A phenylalanine flanked by two prolines marked the site on this target, a DUF4325 domain-containing protein from Pseudomonadota. Every change in binding described here was predicted by computer, as was every structure, and none was measured.

Target sequence: MNSQQPKDKQLSVADDFSPFPAGRFHDDGEFNGTRFREDFLVPALQALEPAGHLIVTFEGVAGLGSSFLDEAFGGLVRVDGYSKERLDECLEISAGADHELDDFVELALRYIQRAAEG

Starting nanobody, numbered sequentially along the chain: QVQLVESGGGSVQAGGSLRLSCAASGSTFSIYIMGWYRQAPGKQRELVAAINTEGITHYADFVKGRFTISRDNAKNTVYLQMNSLKPEDTAVYYCKAFDQEYDDEGLDDDYWGQGTQVTVSS

Computed backbone of the complex, before any changes:
Amino acid sequence: MNSQQPKDKQLSVADDFSPFPAGRFHDDGEFNGTRFREDFLVPALQALEPAGHLIVTFEGVAGLGSSFLDEAFGGLVRVDGYSKERLDECLEISAGADHELDDFVELALRYIQRAAEG
Amino acid sequence: QVQLVESGGGSVQAGGSLRLSCAASGSTFSIYIMGWYRQAPGKQRELVAAINTEGITHYADFVKGRFTISRDNAKNTVYLQMNSLKPEDTAVYYCKAFDQEYDDEGLDDDYWGQGTQVTVSS
Repeated sequence: MNSQQPKDKQLSVADDFSPFPAGRFHDDGEFNGTRFREDFLVPALQALEPAGHLIVTFEGVAGLGSSFLDEAFGGLVRVDGYSKERLDECLEISAGADHELDDFVELALRYIQRAAEG
Repeated sequence: QVQLVESGGGSVQAGGSLRLSCAASGSTFSIYIMGWYRQAPGKQRELVAAINTEGITHYADFVKGRFTISRDNAKNTVYLQMNSLKPEDTAVYYCKAFDQEYDDEGLDDDYWGQGTQVTVSS
């Protein structure tokens, strides 16, 4: 087991992107799931060292729709070709101290799983 | 499924006020995050304001302070009170509902109204 804590990356949806992300595609508005995936998630995942982790926190968001989560996280599998197994190794999604957001973490994980099954 | 119908649009002189309403029918309104978007000719649709299921609000920088979003779950309605209107607020305004539940049948999409025109003359 190797820990490379200096290699871990942090990404805050609320602080780095938007506290109210919404929609799937660019014509749904500026803070959509495709933009989050293309401009934030994929570049961060590609920059990881072996055994590094990307930690994505939902802390501070005021709302998360299912379409945003499906496009951002399910799209990693559907569009960018990540396997669920690779994402399990390198991606952590967290609600931080906002435990009312735990259901959205679970929803994001379900969209990754659904994308891997199709 | 939820169906959304906007009303309250119209023409007003700069500095005036309008109140938009978006009535929802079908599914339980209280489980949706609700938003107002607008689209001016030749521009991309942009978020104006949003309100979550607990009443926490968010506003785009360009409208903060002039507009107020609110919801009345008993009436299945979301509102946008628009004050101090400017010609650049001229657009079609759309209501949007964001589903927050996983749909086992794979129909996890958002719902849009048909829009209501707001025209602000100088």

That phenylalanine, the target's Phe20, lay against the nanobody's Ile33 in CDR1 and Ala50 and His58 in CDR2. CDR3 ran past the target's Ser66 to a helical face bearing Leu107, Arg110, Tyr111 and Arg114. All edits were made to the nanobody.

Trial 1 changed Asp99 to Ala and Tyr102 to Trp in CDR3, and predicted affinity was lower. Ala99 kept only one of the backbone hydrogen bonds to the target's Ser66. Trp102 still rested on the target's Leu107, Arg110 and Arg114 but lost Tyr111, so the larger ring may have fitted less well.

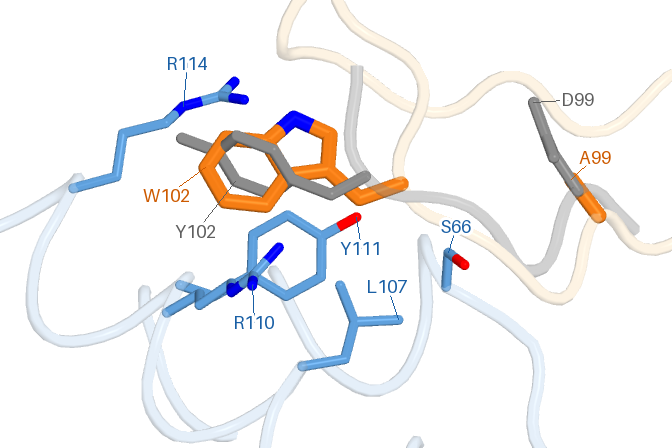
Asp99 to Ala and Tyr102 to Trp, with old side chains gray, new ones orange, and the target's Ser66, Leu107, Arg110, Tyr111 and Arg114 blue. Each close-up shows one of several predicted models, with close polar atoms joined by dashes; the text counts only contacts that most of the models share.

In trial 2, Ala50 to Trp and Lys96 to Arg were computed to be highly unfavorable. The complex could no longer be modelled with confidence. Ala50 had sat against the target's Phe20, perhaps leaving no room for an indole, while Lys96 in CDR3 had only grazed the target.

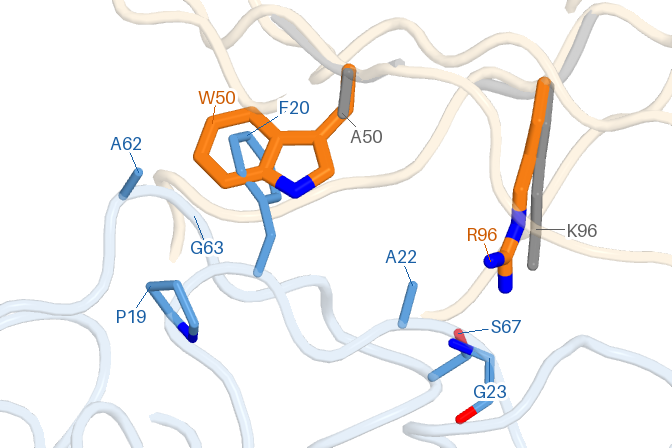
Ala50 to Trp and Lys96 to Arg, laid onto the earlier pose, near the target's Phe20 and Gly23.

Trial 3, Asn52 to Lys with Phe98 to Trp, gave a much weaker expected binder. No reliable pose emerged. In CDR2, Asn52 had hydrogen-bonded to the backbone of the target's Ala62, and in CDR3, Phe98 had leaned on the target's Ala22. Longer or bulkier replacements may have crowded these loops.

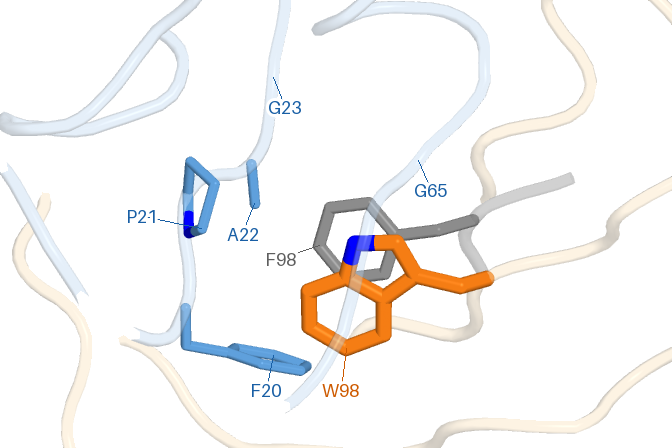
Phe98 to Trp beside the target's Phe20, Pro21 and Ala22.

Trial 4 took Glu101 to His and Asp108 to Gln in CDR3, and predicted affinity fell sharply. The pose was again uncertain. Glu101 had made little contact, but Asp108 had engaged the target's Arg24 and Tyr111 and formed a salt bridge with Arg114, which neutral glutamine could not reproduce.

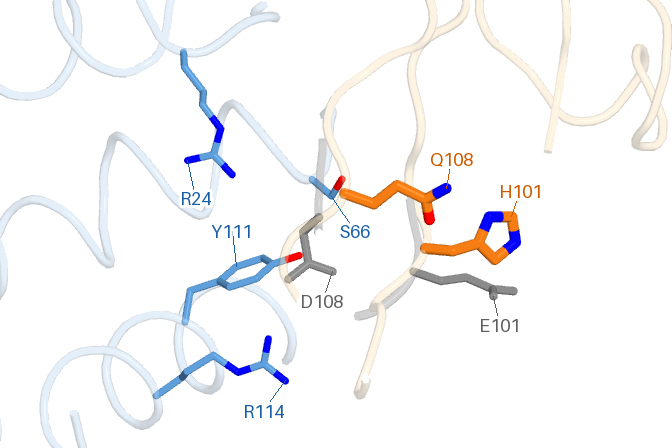
Glu101 to His and Asp108 to Gln near the target's Arg24, Ser66, Tyr111 and Arg114.

In trial 5, Lys96 to Thr and Glu101 to Val were computed to be favorable. Thr96 made no lasting contact, while the backbone of Val101 gained a hydrogen bond to the target's Ser66. The loop may have settled better, although the nanobody's Glu54 now approached the target's like-charged Glu100. This design became the running best.

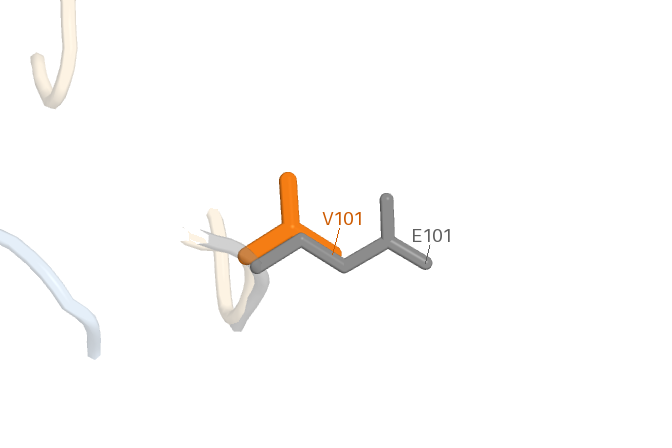
Glu101 to Val, with no target residue close enough to be drawn.

With Gly106 to Phe and Asp110 to Ser in CDR3, trial 6 had far lower predicted affinity. Ser110 lost the aspartate's hydrogen bond to the target's Ser67, and Phe106 found little to rest on. The nanobody shifted, breaking the backbone pairing at position 99 and pulling its Tyr102 off the target's Tyr111 and Arg114.

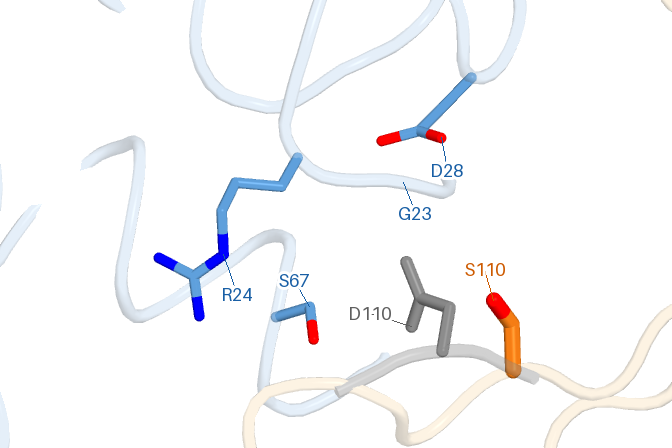
Asp110 to Ser near the target's Arg24, Asp28 and Ser67.

Trial 7 paired Tyr102 to Phe with Gly106 to Asp and was expected to bind much more weakly. Phe102 traded broad helix packing for a backbone hydrogen bond to the target's Arg110, and Asp106 found no partner. Either the missing hydroxyl or the loss of glycine's flexibility could have disturbed the loop.

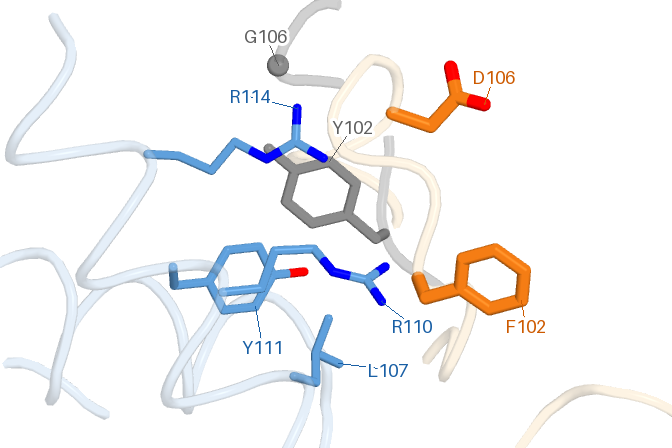
Tyr102 to Phe and Gly106 to Asp by the target's Leu107, Arg110, Tyr111 and Arg114.

Trial 8 changed Val101 back to Glu and Asp109 to Gly, and predicted affinity was higher. Glu101 kept the backbone bond to the target's Ser66, so that bond did not require valine. Asp109 had only brushed the target, and glycine may have freed its CDR3 neighbors: Asp108 gained a salt bridge to the target's Arg24, and Gln100 a hydrogen bond to the backbone of the target's Leu64. Both edits entered the running best.

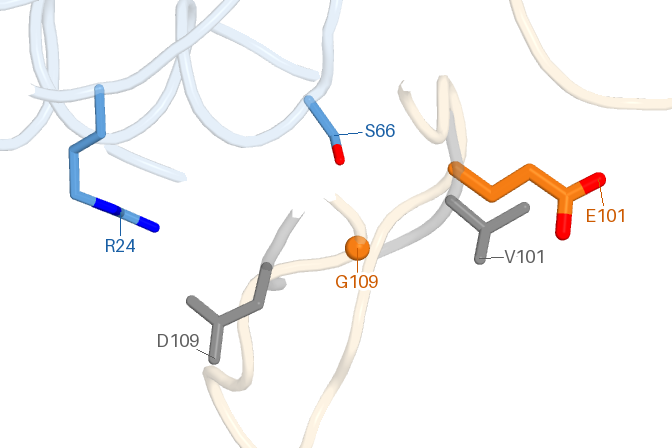
Val101 to Glu and Asp109 to Gly with the target's Arg24 and Ser66.

Thr28 to Asn and Gln100 to Met, in trial 9, were computed to be strongly unfavorable. Position 28 in CDR1 had no stable contact either way. Met100 still packed against the target's Phe104 but, lacking an amide, lost the bond to Leu64. The nanobody's Asp108 also gave up its salt bridge to the target's Arg24.

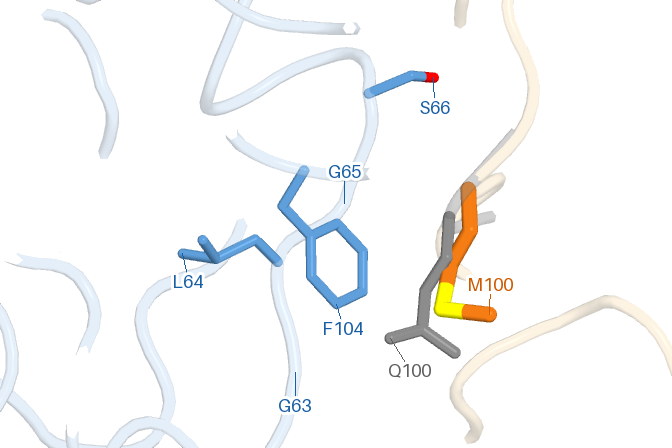
Gln100 to Met near the target's Leu64 and Phe104.

Trial 10 made Glu101 to Val and Tyr102 to Val, yielding a far weaker expected binder. Val102 reached only the target's Asp103 and Leu107, apparently too short to span the helical face. Val101 made no lasting contact this time, and hydrogen bonds from the nanobody's Asp99, Gln100 and Asp103 disappeared.

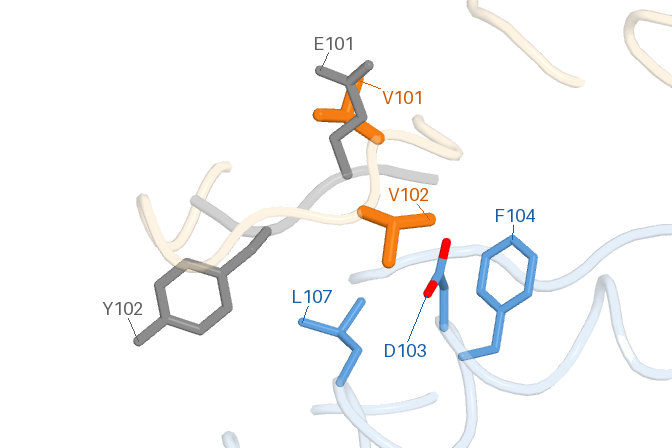
Glu101 to Val and Tyr102 to Val, with the old binder laid onto the new pose, near the target's Asp103, Phe104 and Leu107.

For trial 11, Ile33 to Tyr with Gly106 to Asp, predicted affinity was much lower. Tyr33 kept isoleucine's packing on the target's Phe20, Gly63 and Leu64 and added a hydrogen bond to the Pro21 backbone. Yet CDR3 lost bonds to the target's Ser66 and Leu64. The ring may have displaced it, though Asp106, again without a partner, was also suspect.

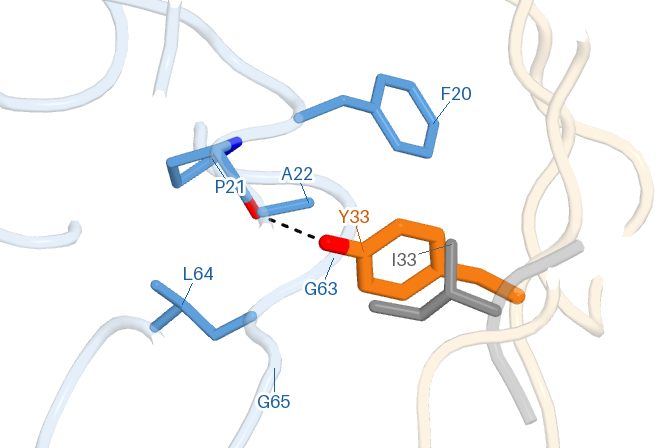
Ile33 to Tyr among the target's Phe20, Pro21, Gly63 and Leu64.

Trial 12 combined Ile33 to Val with His58 to Tyr, which was computed to be unfavorable. Both new residues held the target's Phe20, but Val33 lost the target's Gly63 and Leu64, and Tyr58 lost its Pro19. Thinner packing around the phenylalanine was one plausible cost, and Asp108's broken salt bridge to the target's Arg24 another.

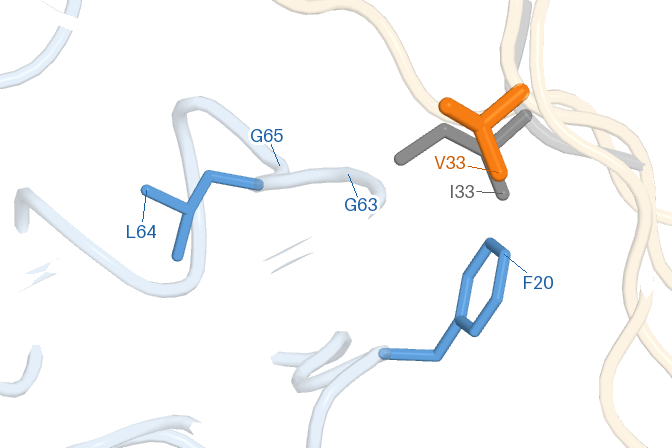
Ile33 to Val beside the target's Phe20, Gly63 and Leu64.

In trial 13, Ile33 to Val with Asp99 to Ser gave a stronger expected binder. Val33 packed on the target's Phe20 and Gly63, and Ser99 preserved both bonds to Ser66. The nanobody's Asp108 now also packed against the target's Arg24, while its Asp110 eased away from the target's like-charged Asp28. Less repulsion may have helped, though neither edit was tested alone. Both were carried into the running best.

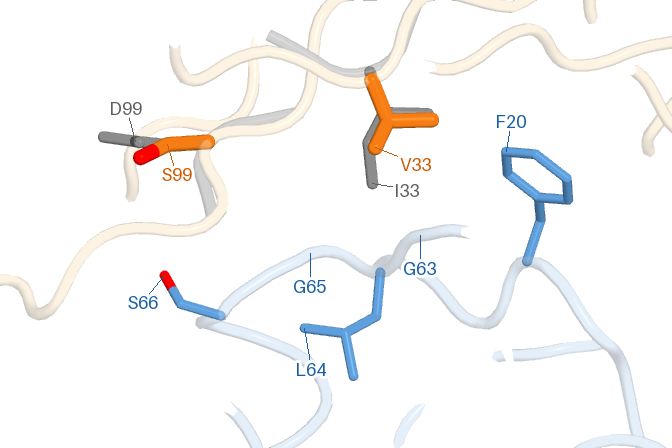
Ile33 to Val and Asp99 to Ser with the target's Phe20, Gly63 and Ser66.

Trial 14 changed Ile56 to Val and Ser99 to Leu, and predicted affinity dropped steeply. Position 56 in CDR2 stayed at the edge of the interface. Leu99, like alanine earlier, kept just one bond to the target's Ser66, suggesting that a small polar side chain positioned this backbone better.

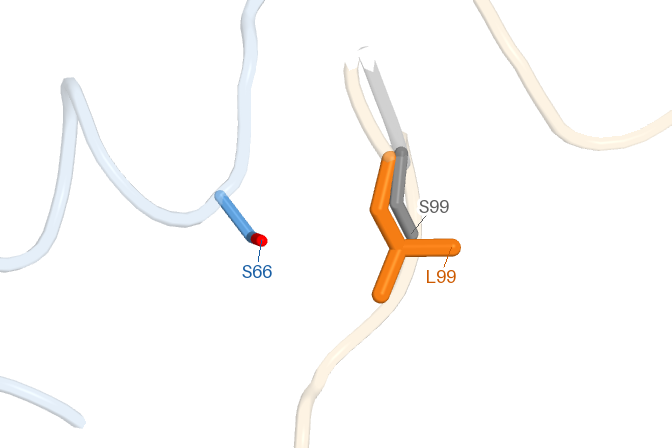
Ser99 to Leu next to the target's Ser66.

Thr57 to Ser and Tyr102 to Lys made trial 15 a much weaker expected binder. Position 57 in CDR2 only skimmed the target's Phe20, before and after. Lys102 lost the target's Tyr111 and Arg114 and placed a positive charge beside its Arg110, a likely repulsion.

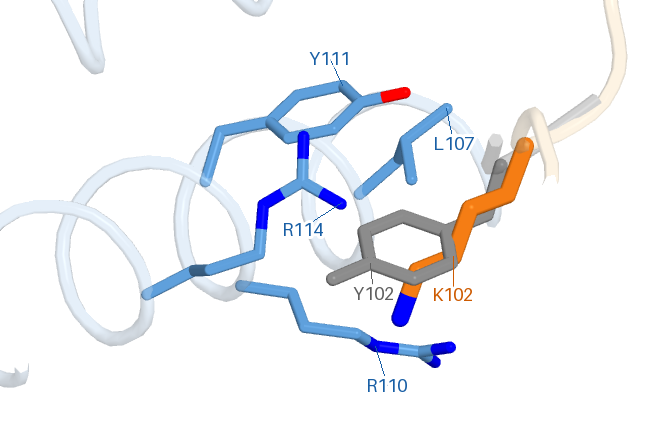
Tyr102 to Lys against the target's Leu107, Arg110, Tyr111 and Arg114.

Trial 16, Asn52 to Ser with Asp110 to Gly, was computed to be very unfavorable. No trustworthy pose was found. Asn52 had packed on the target's Phe20 and bonded to its Ala62, and Asp110 had bonded to the target's Ser67, so shortening both probably removed separate anchors.

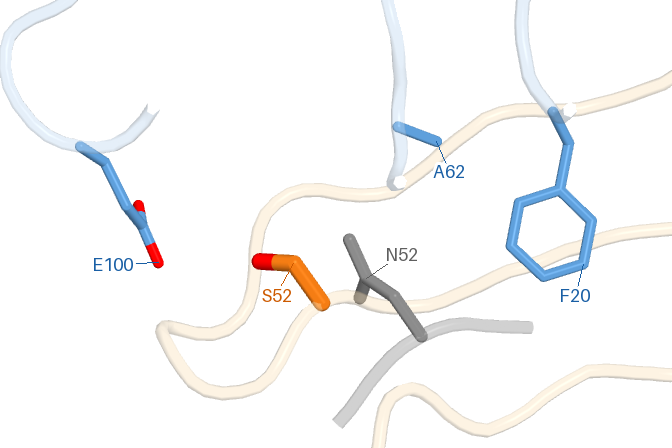
Asn52 to Ser near the target's Phe20, Ala62 and Glu100.

The best design overall came from trial 13, carrying Ile33 to Val, Lys96 to Thr, Asp99 to Ser and Asp109 to Gly. Its interface was confidently modelled, and its predicted affinity was far higher than at the start.

Final sequence: QVQLVESGGGSVQAGGSLRLSCAASGSTFSIYVMGWYRQAPGKQRELVAAINTEGITHYADFVKGRFTISRDNAKNTVYLQMNSLKPEDTAVYYCTAFSQEYDDEGLDGDYWGQGTQVTVSS

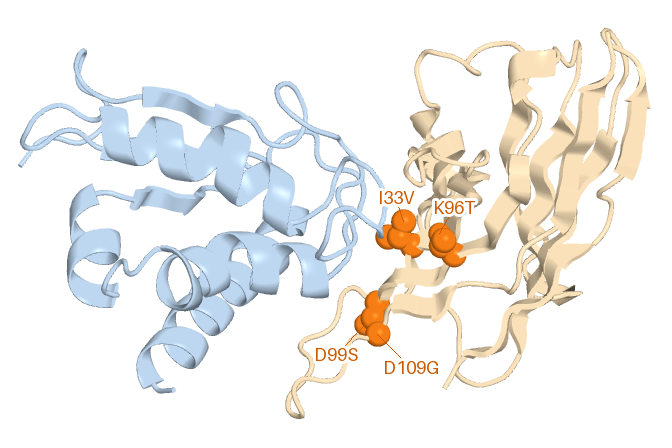
The final complex, with the target pale blue, the binder pale orange and side chains that differ from the start as orange spheres.

Although paired edits left individual contributions uncertain, the predictions favored a consistent pattern. Around the target's Phe20, they favored compact nonpolar residues at binder positions 33 and 50, with His58 alongside and Asn52 bonding to the target's Ala62. Along the target's Leu64 to Ser67, they favored hydrogen bonds from the binder's Gln100, Asp110 and a backbone carrying a small polar residue at 99.

On the helical face, the predictions favored the binder's Tyr102 over every replacement tried, with its Asp104 and Asp108 pairing with the target's Arg110 and Arg24. Designs fared worse with added bulk near the target's Phe20, a positive charge beside its arginines, a nonpolar residue at binder position 99, or the loss of the binder's Gly106.